Client: The site on the transcriptional regulatory protein DegU mixes exposed hydrophobic side chains with charged ones and a loop offering backbone hydrogen bonds. How can a minibinder cover the greasy parts while satisfying the polar ones?

The target is: MTIRVLLVDDQEMVRAALRSVIDRRDGLAVVGEAADGGGAVAEAARLRPDVVVMDVRMPGVNGVEATRRLLAGWPPEGPPPPRVLVLTTFDLDEYVHAALRAGASGFLLKNSPVDQLEHAIRVVAGGEAMLAPSVTHRLLKAFTATPGAFAPPPGPAGRLDRLTDREREVLALVARGLSNLQIAEALGLTETTVKSRVNRVLTRLDLANRVQAALLAHEEGLV

The starting binder is: MWERFRRKIRDGKFTLNDLVEVKEIARREMASGPDSREAARDEMEEMAELFDRAYERRRRRRR

Predicted starting complex, target first:
Amino acid sequence: MTIRVLLVDDQEMVRAALRSVIDRRDGLAVVGEAADGGGAVAEAARLRPDVVVMDVRMPGVNGVEATRRLLAGWPPEGPPPPRVLVLTTFDLDEYVHAALRAGASGFLLKNSPVDQLEHAIRVVAGGEAMLAPSVTHRLLKAFTATPGAFAPPPGPAGRLDRLTDREREVLALVARGLSNLQIAEALGLTETTVKSRVNRVLTRLDLANRVQAALLAHEEGLV
Amino acid sequence: MWERFRRKIRDGKFTLNDLVEVKEIARREMASGPDSREAARDEMEEMAELFDRAYERRRRRRR
């Protein structure tokens, strides 16, 4: 199966570089490009890609707003929404934190090794998050450094109260950056069972992905 | 100039920003005349082959 990728960046040469990396990899294909956030939303709806590689800082409709519109406007029936992988110059960027809260599945620095791009695309296409341990630390710093500027409307108080003790235990491990395999080992469960429980936690909390779950757990003081 | 990028490729430290820079350099060289165009094309081909070999070597180790 070929992972269909939409590239979004306002700089033509960045899009050319991204395309040259992705097109050289078996099982990946660039199916479209956009130069701004409005174009990203339109092309995503038209092309229905598996992954959107989204520059976060663009003039006009930026990557945060594009991520929000893309995911909020996605039909509840039919194929699932694309996974959004954010590209940024800075890991402490307020826009990265806001994009992850809006539902992005992970991020990469433009100053990261190129090999990480292909890996990150495959990881987020498979439903995992692209969060290395250093990224988890950066999320914590970004969360504490940018109070509320791009915050969504407040949710119901005590959101974690809806979870069972077992579900909270799984959420805490997700928030600490453990993979499903590592969680399975820690809890004496199969990886399939862990996947199912993570998905149930996401559904119960109305969250798009495990990155949002990790952010919520930190915000609520679970970890 | 090109050797710095090749070293980064071999070491697994070649970034998206590096690739953008390489492409900009190549674009300028290809616009500068036939001799510069041919040399830049050769450099880009060699660098792409080096990148593929280094990638495959690292991919096999990660198995």

Consultant: Each replacement tests that balance against the parent, the best design so far. All structures and outcomes here are computed predictions, not measurements.

Client: What about G12M, T15K, L16M and K23F?

Consultant: Binder G12 grazes target P113, and T15 touches target N111 and S112. Binder L16 meets target A17, L18 and K110, while K23 lies against target M13, A16 and A17. Predicted binding is far weaker. No reliable pose emerges, so no single replacement can be blamed.

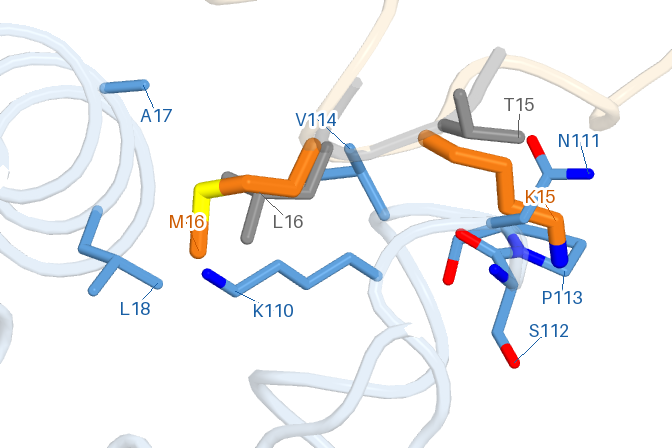
L16M and T15K overlaid on the parent's pose near target K110 and N111, with old side chains gray, new ones orange and target residues blue. Dashes in these pictures mark polar contacts in a single prediction; the text counts only contacts that most of the models share.

Client: And N17S?

Consultant: Binder N17 rests against target K110, and their backbones share a hydrogen bond. The variant underperforms in silico. Its placement is uncertain; serine keeps the backbone groups but may offer the lysine too little side chain.

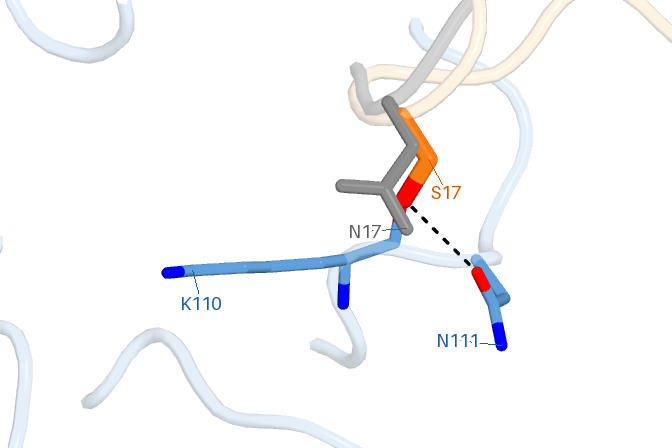
N17S beside target K110 and N111.

Client: How do L16S, L19I and E24L fare?

Consultant: Binder L16 sits by target L18 and K110, L19 touches target A17, and E24 touches target M13. This variant is predicted to bind much more weakly, with no dependable pose. Losing hydrophobic bulk at 16 is plausible as a cause, but is not isolated.

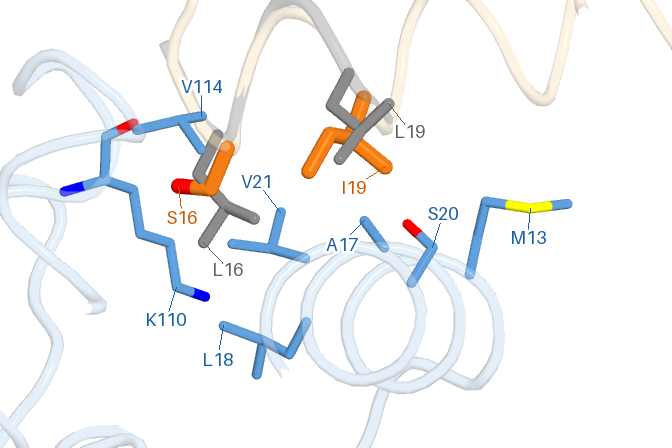
L16S and L19I overlaid on the parent's pose near target A17, L18 and K110.

Client: What does V20A do?

Consultant: Binder V20 contacts target M13 and V14. Predicted binding is weaker, and the docking becomes uncertain. In this parent, the larger side chain may be needed to cover that patch.

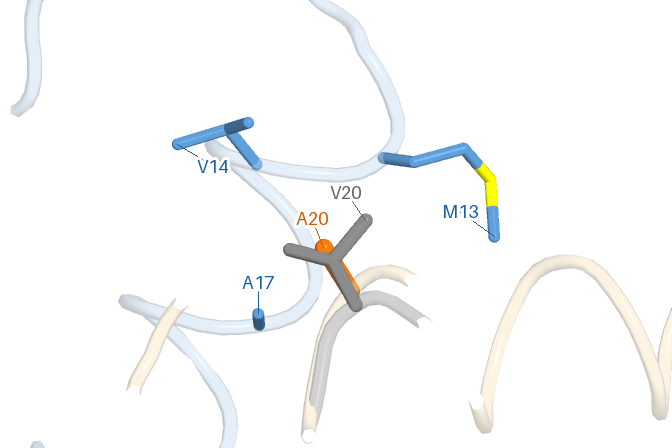
V20A near target M13, V14 and A17.

Client: Take K23H with F51K.

Consultant: Binder K23 spans target M13, A16 and A17; F51 touches target R25 and V114. The pair outperforms the parent in silico and is carried forward. Binder H23 keeps target M13 and A17, while K51 only brushes the target. Binder L16 trades target A17 and L18 for V114 and a backbone hydrogen bond to S112. That reseating may explain the gain.

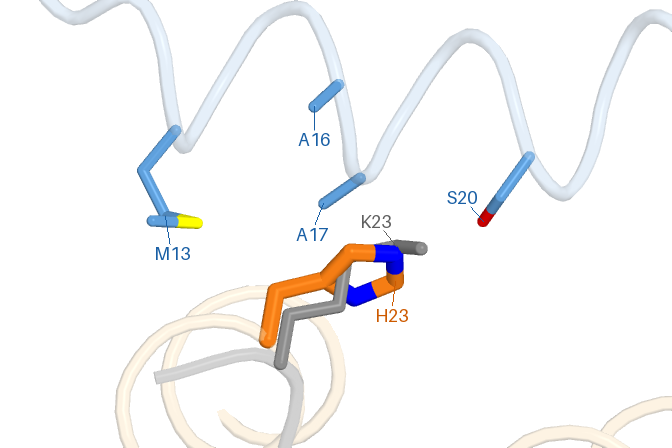
K23H near target M13, A16 and A17.

Client: What about H23W and E49Y?

Consultant: Binder H23 lies on target M13 and A17, and E49 skims target R24. Predicted binding is much weaker, with no trustworthy pose. Tryptophan may crowd the target helix, though the tyrosine could also be responsible.

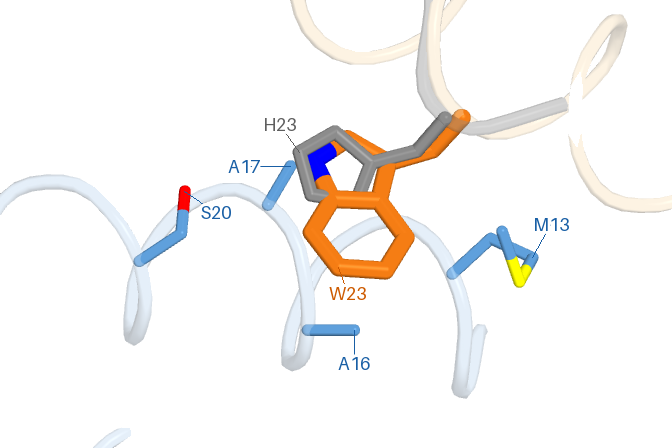
H23W near target M13 and A17.

Client: Suppose we combine L16M, H23V, Y55H and R58K.

Consultant: Binder L16 touches target K110, V114 and L117, and H23 meets target M13 and A17. Binder Y55 lies against target R25 and E118, while R58 forms a salt bridge with target D115. The combination underperforms badly in silico. Without a credible pose, contacts cannot explain why.

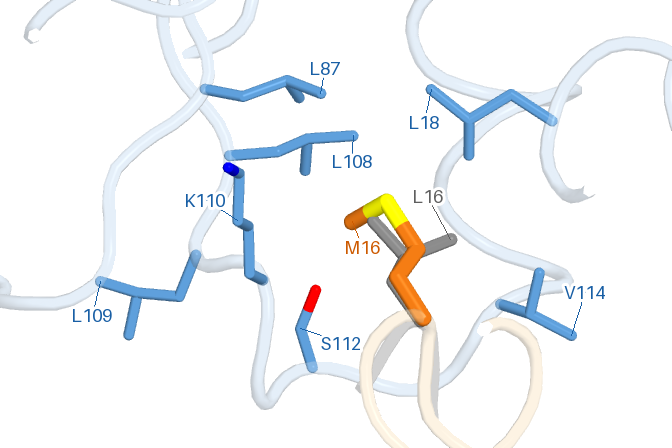
L16M near target L18, K110 and V114.

Client: And D52A with Y55H?

Consultant: Binder D52 makes salt bridges with target R24 and R25, close to where Y55 meets target R25 and E118. The variant is predicted to bind more weakly. Binder A52 holds no lasting contact, whereas H55 hydrogen-bonds to target D115 and E118. The arginines' lost acidic partner is the likelier cause.

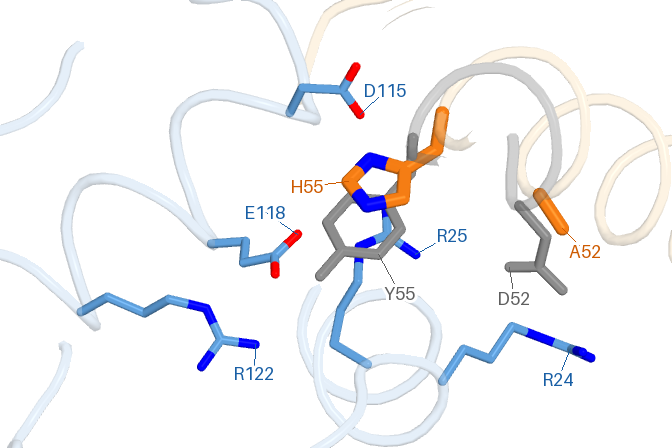
Y55H and D52A near target R24, R25, D115 and E118.

Client: What does L16I change?

Consultant: Binder L16 touches target K110, V114 and L117, with backbone hydrogen bonds to K110 and S112. Predicted binding is stronger, making this the parent. Isoleucine keeps those bonds and reaches target L108 in place of L117. Since size and polarity are unchanged, its branching probably fits better.

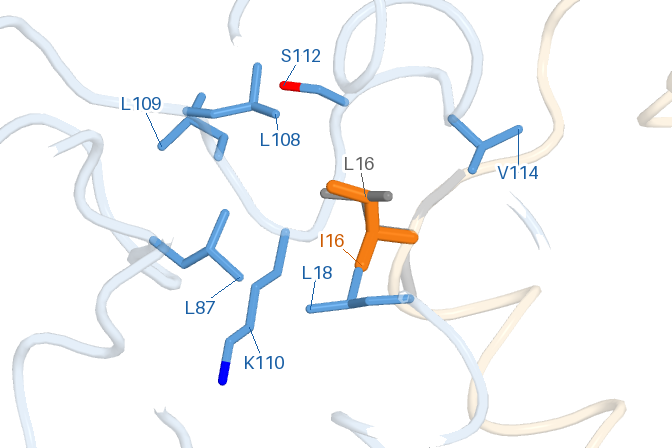
L16I near target L108, K110 and V114.

Client: How about F14L, A48L and K51L?

Consultant: Binder F14 leans on target V114 and hydrogen-bonds to its backbone. Binder A48 touches target R24, and K51 grazes target R25. This variant is predicted to bind more tightly and becomes the parent. Binder L14 keeps the backbone bond, L48 reaches target S20 as well as R24, and L51 remains peripheral. Extra nonpolar coverage may help, as may removing a positive charge near the arginines.

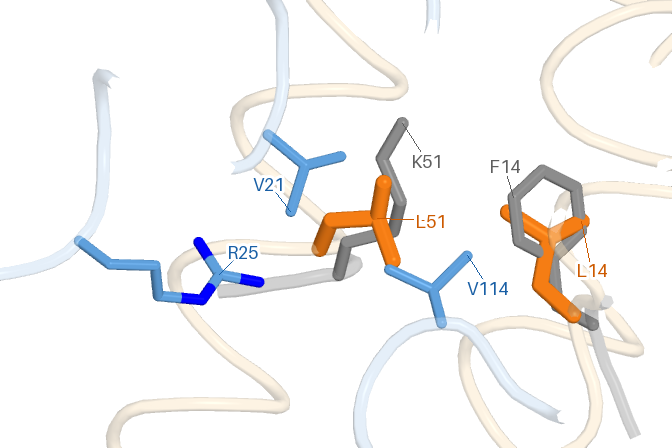
F14L and K51L near target V21, R25 and V114.

Client: What happens with N17L, V20A, E24R and E49D?

Consultant: Binder N17 holds target K110, V20 touches target M13 and V14, E24 meets target M13, and E49 skims target R24. The set outperforms in silico, and all its replacements carry forward. Binder L17, A20 and R24 keep their predecessors' partners, while D49 gains a salt bridge to target R24. That bridge may contribute, and leucine may suit the lysine's hydrocarbon stem. V20A hurt alone, so its cost is either offset here or dependent on context.

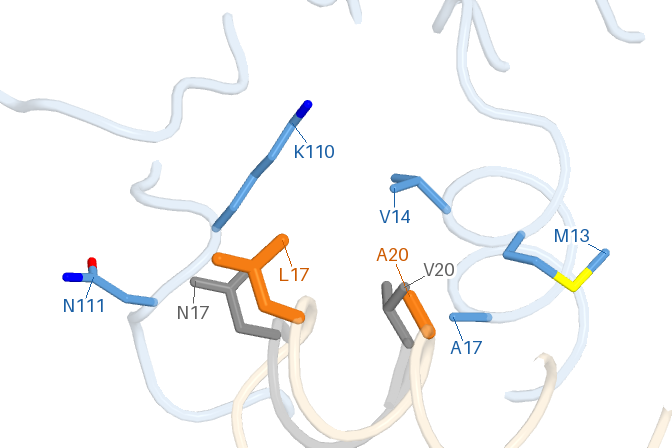
V20A and N17L near target M13, V14 and K110.

Client: Consider D35G and Y55H.

Consultant: Binder D35 has no persistent target contact. Binder Y55 touches target R25, D115 and E118, hydrogen-bonding to the last. Predicted binding is about the same, so the parent stays. Binder G35 is also out of contact, and H55 keeps target R25 and the hydrogen bond, which may suffice.

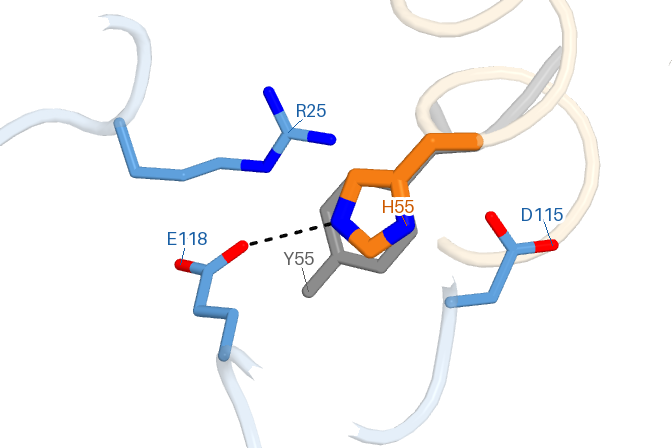
Y55H near target R25, D115 and E118.

Client: And D11R with Y55H?

Consultant: Binder D11 sits outside the interface, and Y55 has those same partners. The variant matches the parent in silico, roughly, and is not kept. Binder R11 finds no partner, so the charge reversal probably matters little; H55 preserves the hydrogen bond to target E118.

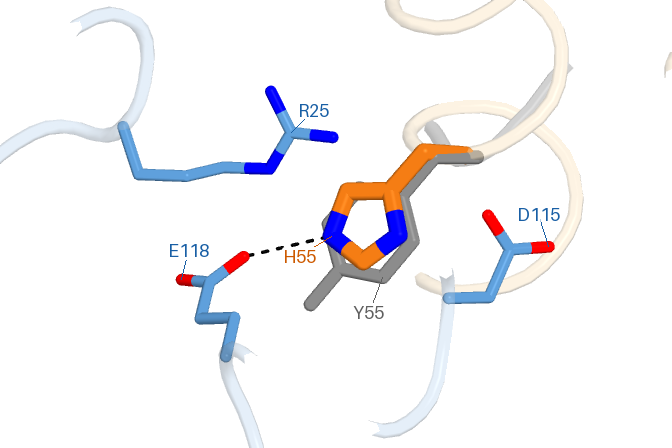
Y55H beside target R25 and E118.

Client: What about L14Y, L19Y, R24L and D49T?

Consultant: Binder L14 bonds to the backbone of target V114, and L19 touches target A17. Binder R24 meets target M13, while D49 pairs with target R24. Predicted binding is far weaker, and the pose is unresolved. Crowding by tyrosine or loss of the salt bridge could each contribute.

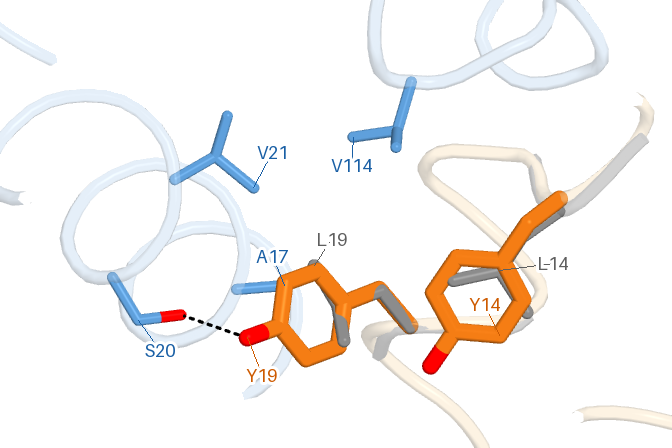
L19Y and L14Y near target A17, V21 and V114.

Client: How do L14N, R24N and Y55F compare?

Consultant: Binder L14 and R24 engage target V114 and M13 respectively, and Y55 hydrogen-bonds to target E118. The variant is predicted to bind far more weakly. Both asparagines keep those partners. Binder F55 gains target V21 and V114 but, lacking a hydroxyl, loses the bond to E118; binder H23 also loses one to target S20. Those losses may matter, though asparagine could also destabilize the binder's helix.

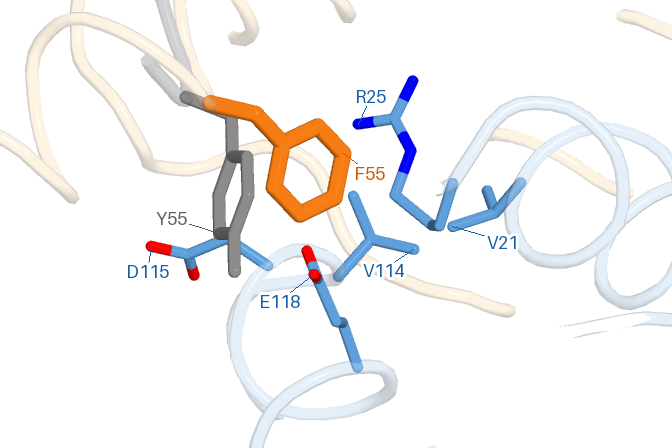
Y55F near target V21, V114 and E118.

Client: And Y55H alone?

Consultant: Binder Y55 lies across target R25, D115 and E118. Predicted binding is essentially unchanged, and tyrosine stays. Histidine hydrogen-bonds to both acids, so either polar ring seems to serve. That points toward D52A in the earlier paired loss, although the parent differed.

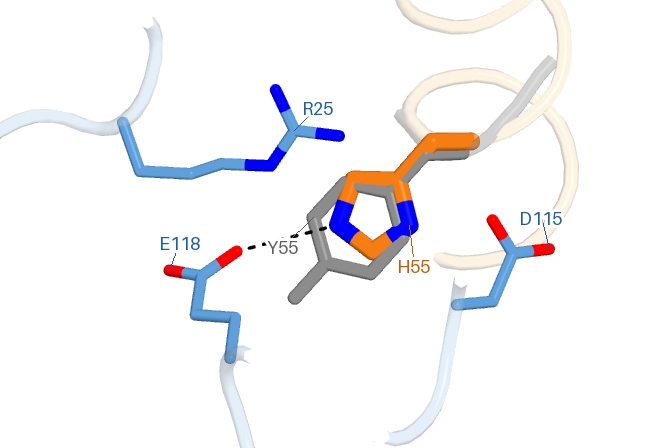
Y55H near target D115 and E118.

Client: What if E45R accompanies Y55H?

Consultant: Binder E45 has no regular target partner, while Y55 bonds to target E118. The variant performs comparably in silico, leaving the parent in place. Binder R45 stays uninvolved and H55 retains the bond, which probably explains the tie.

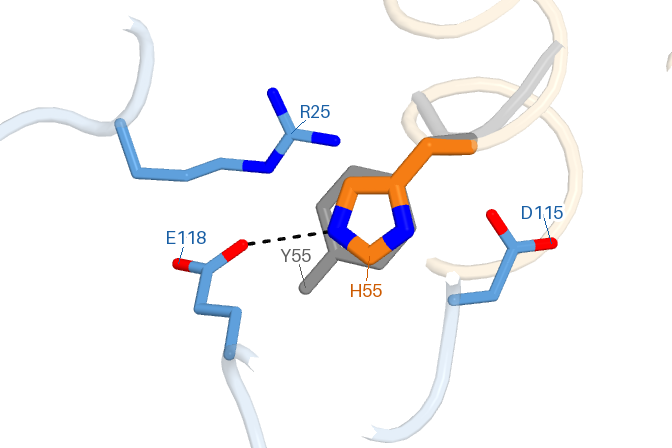
Y55H with target R25, D115 and E118.

Client: What does L48E do?

Consultant: Binder L48 covers target S20 and R24. This replacement underperforms in silico. Glutamate forms a salt bridge with target R24 but gives up S20. Binder L51 also loses target V114, and binder Y55 loses target D115. Apparently the added charge pair cannot repay the lost packing.

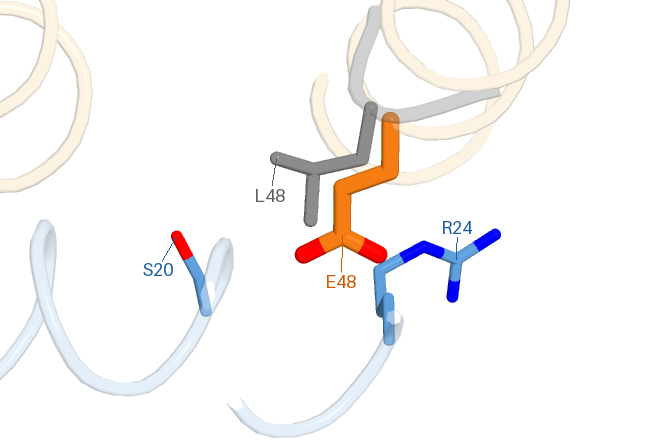
L48E near target S20 and R24.

Client: Which design is best overall?

Consultant: The variant that adds N17L, V20A, E24R and E49D. It is predicted to bind far more tightly than the start, with a confidently modelled interface.

Its sequence is: MWERFRRKIRDGKLTILDLAEVHRIARREMASGPDSREAARDEMEEMLDLLDRAYERRRRRRR

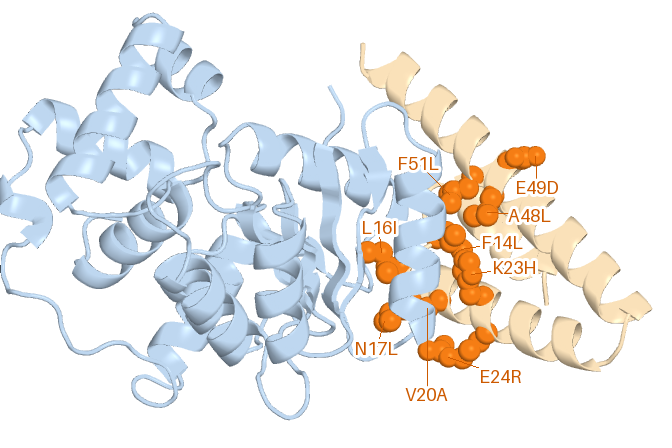
The final complex, with the target pale blue, the binder pale orange and side chains that differ from the start as orange spheres.

Client: So what does this target want?

Consultant: The predictions favor backbone hydrogen bonds from binder positions 14, 16 and 17 to target V114, S112 and K110, with isoleucine at 16 supplying a branched hydrophobic anchor. Binder L19, A20 and H23 cover the target helix from M13 to A17, although their individual merits are less certain.

Around target R24 and R25, they favor acids at binder 49 and 52, but leucine over glutamate at 48. Binder 55 suits tyrosine or histidine, either able to hydrogen-bond to target E118, and binder R58 pairs with target D115.

Avoid serine at binder 17, and be wary of removing the acid at 52 or shrinking 20 alone. Large aromatics at 19 or 23, and methionine or serine at 16, appear only in combinations with much weaker predicted binding, so they are suspects rather than established causes.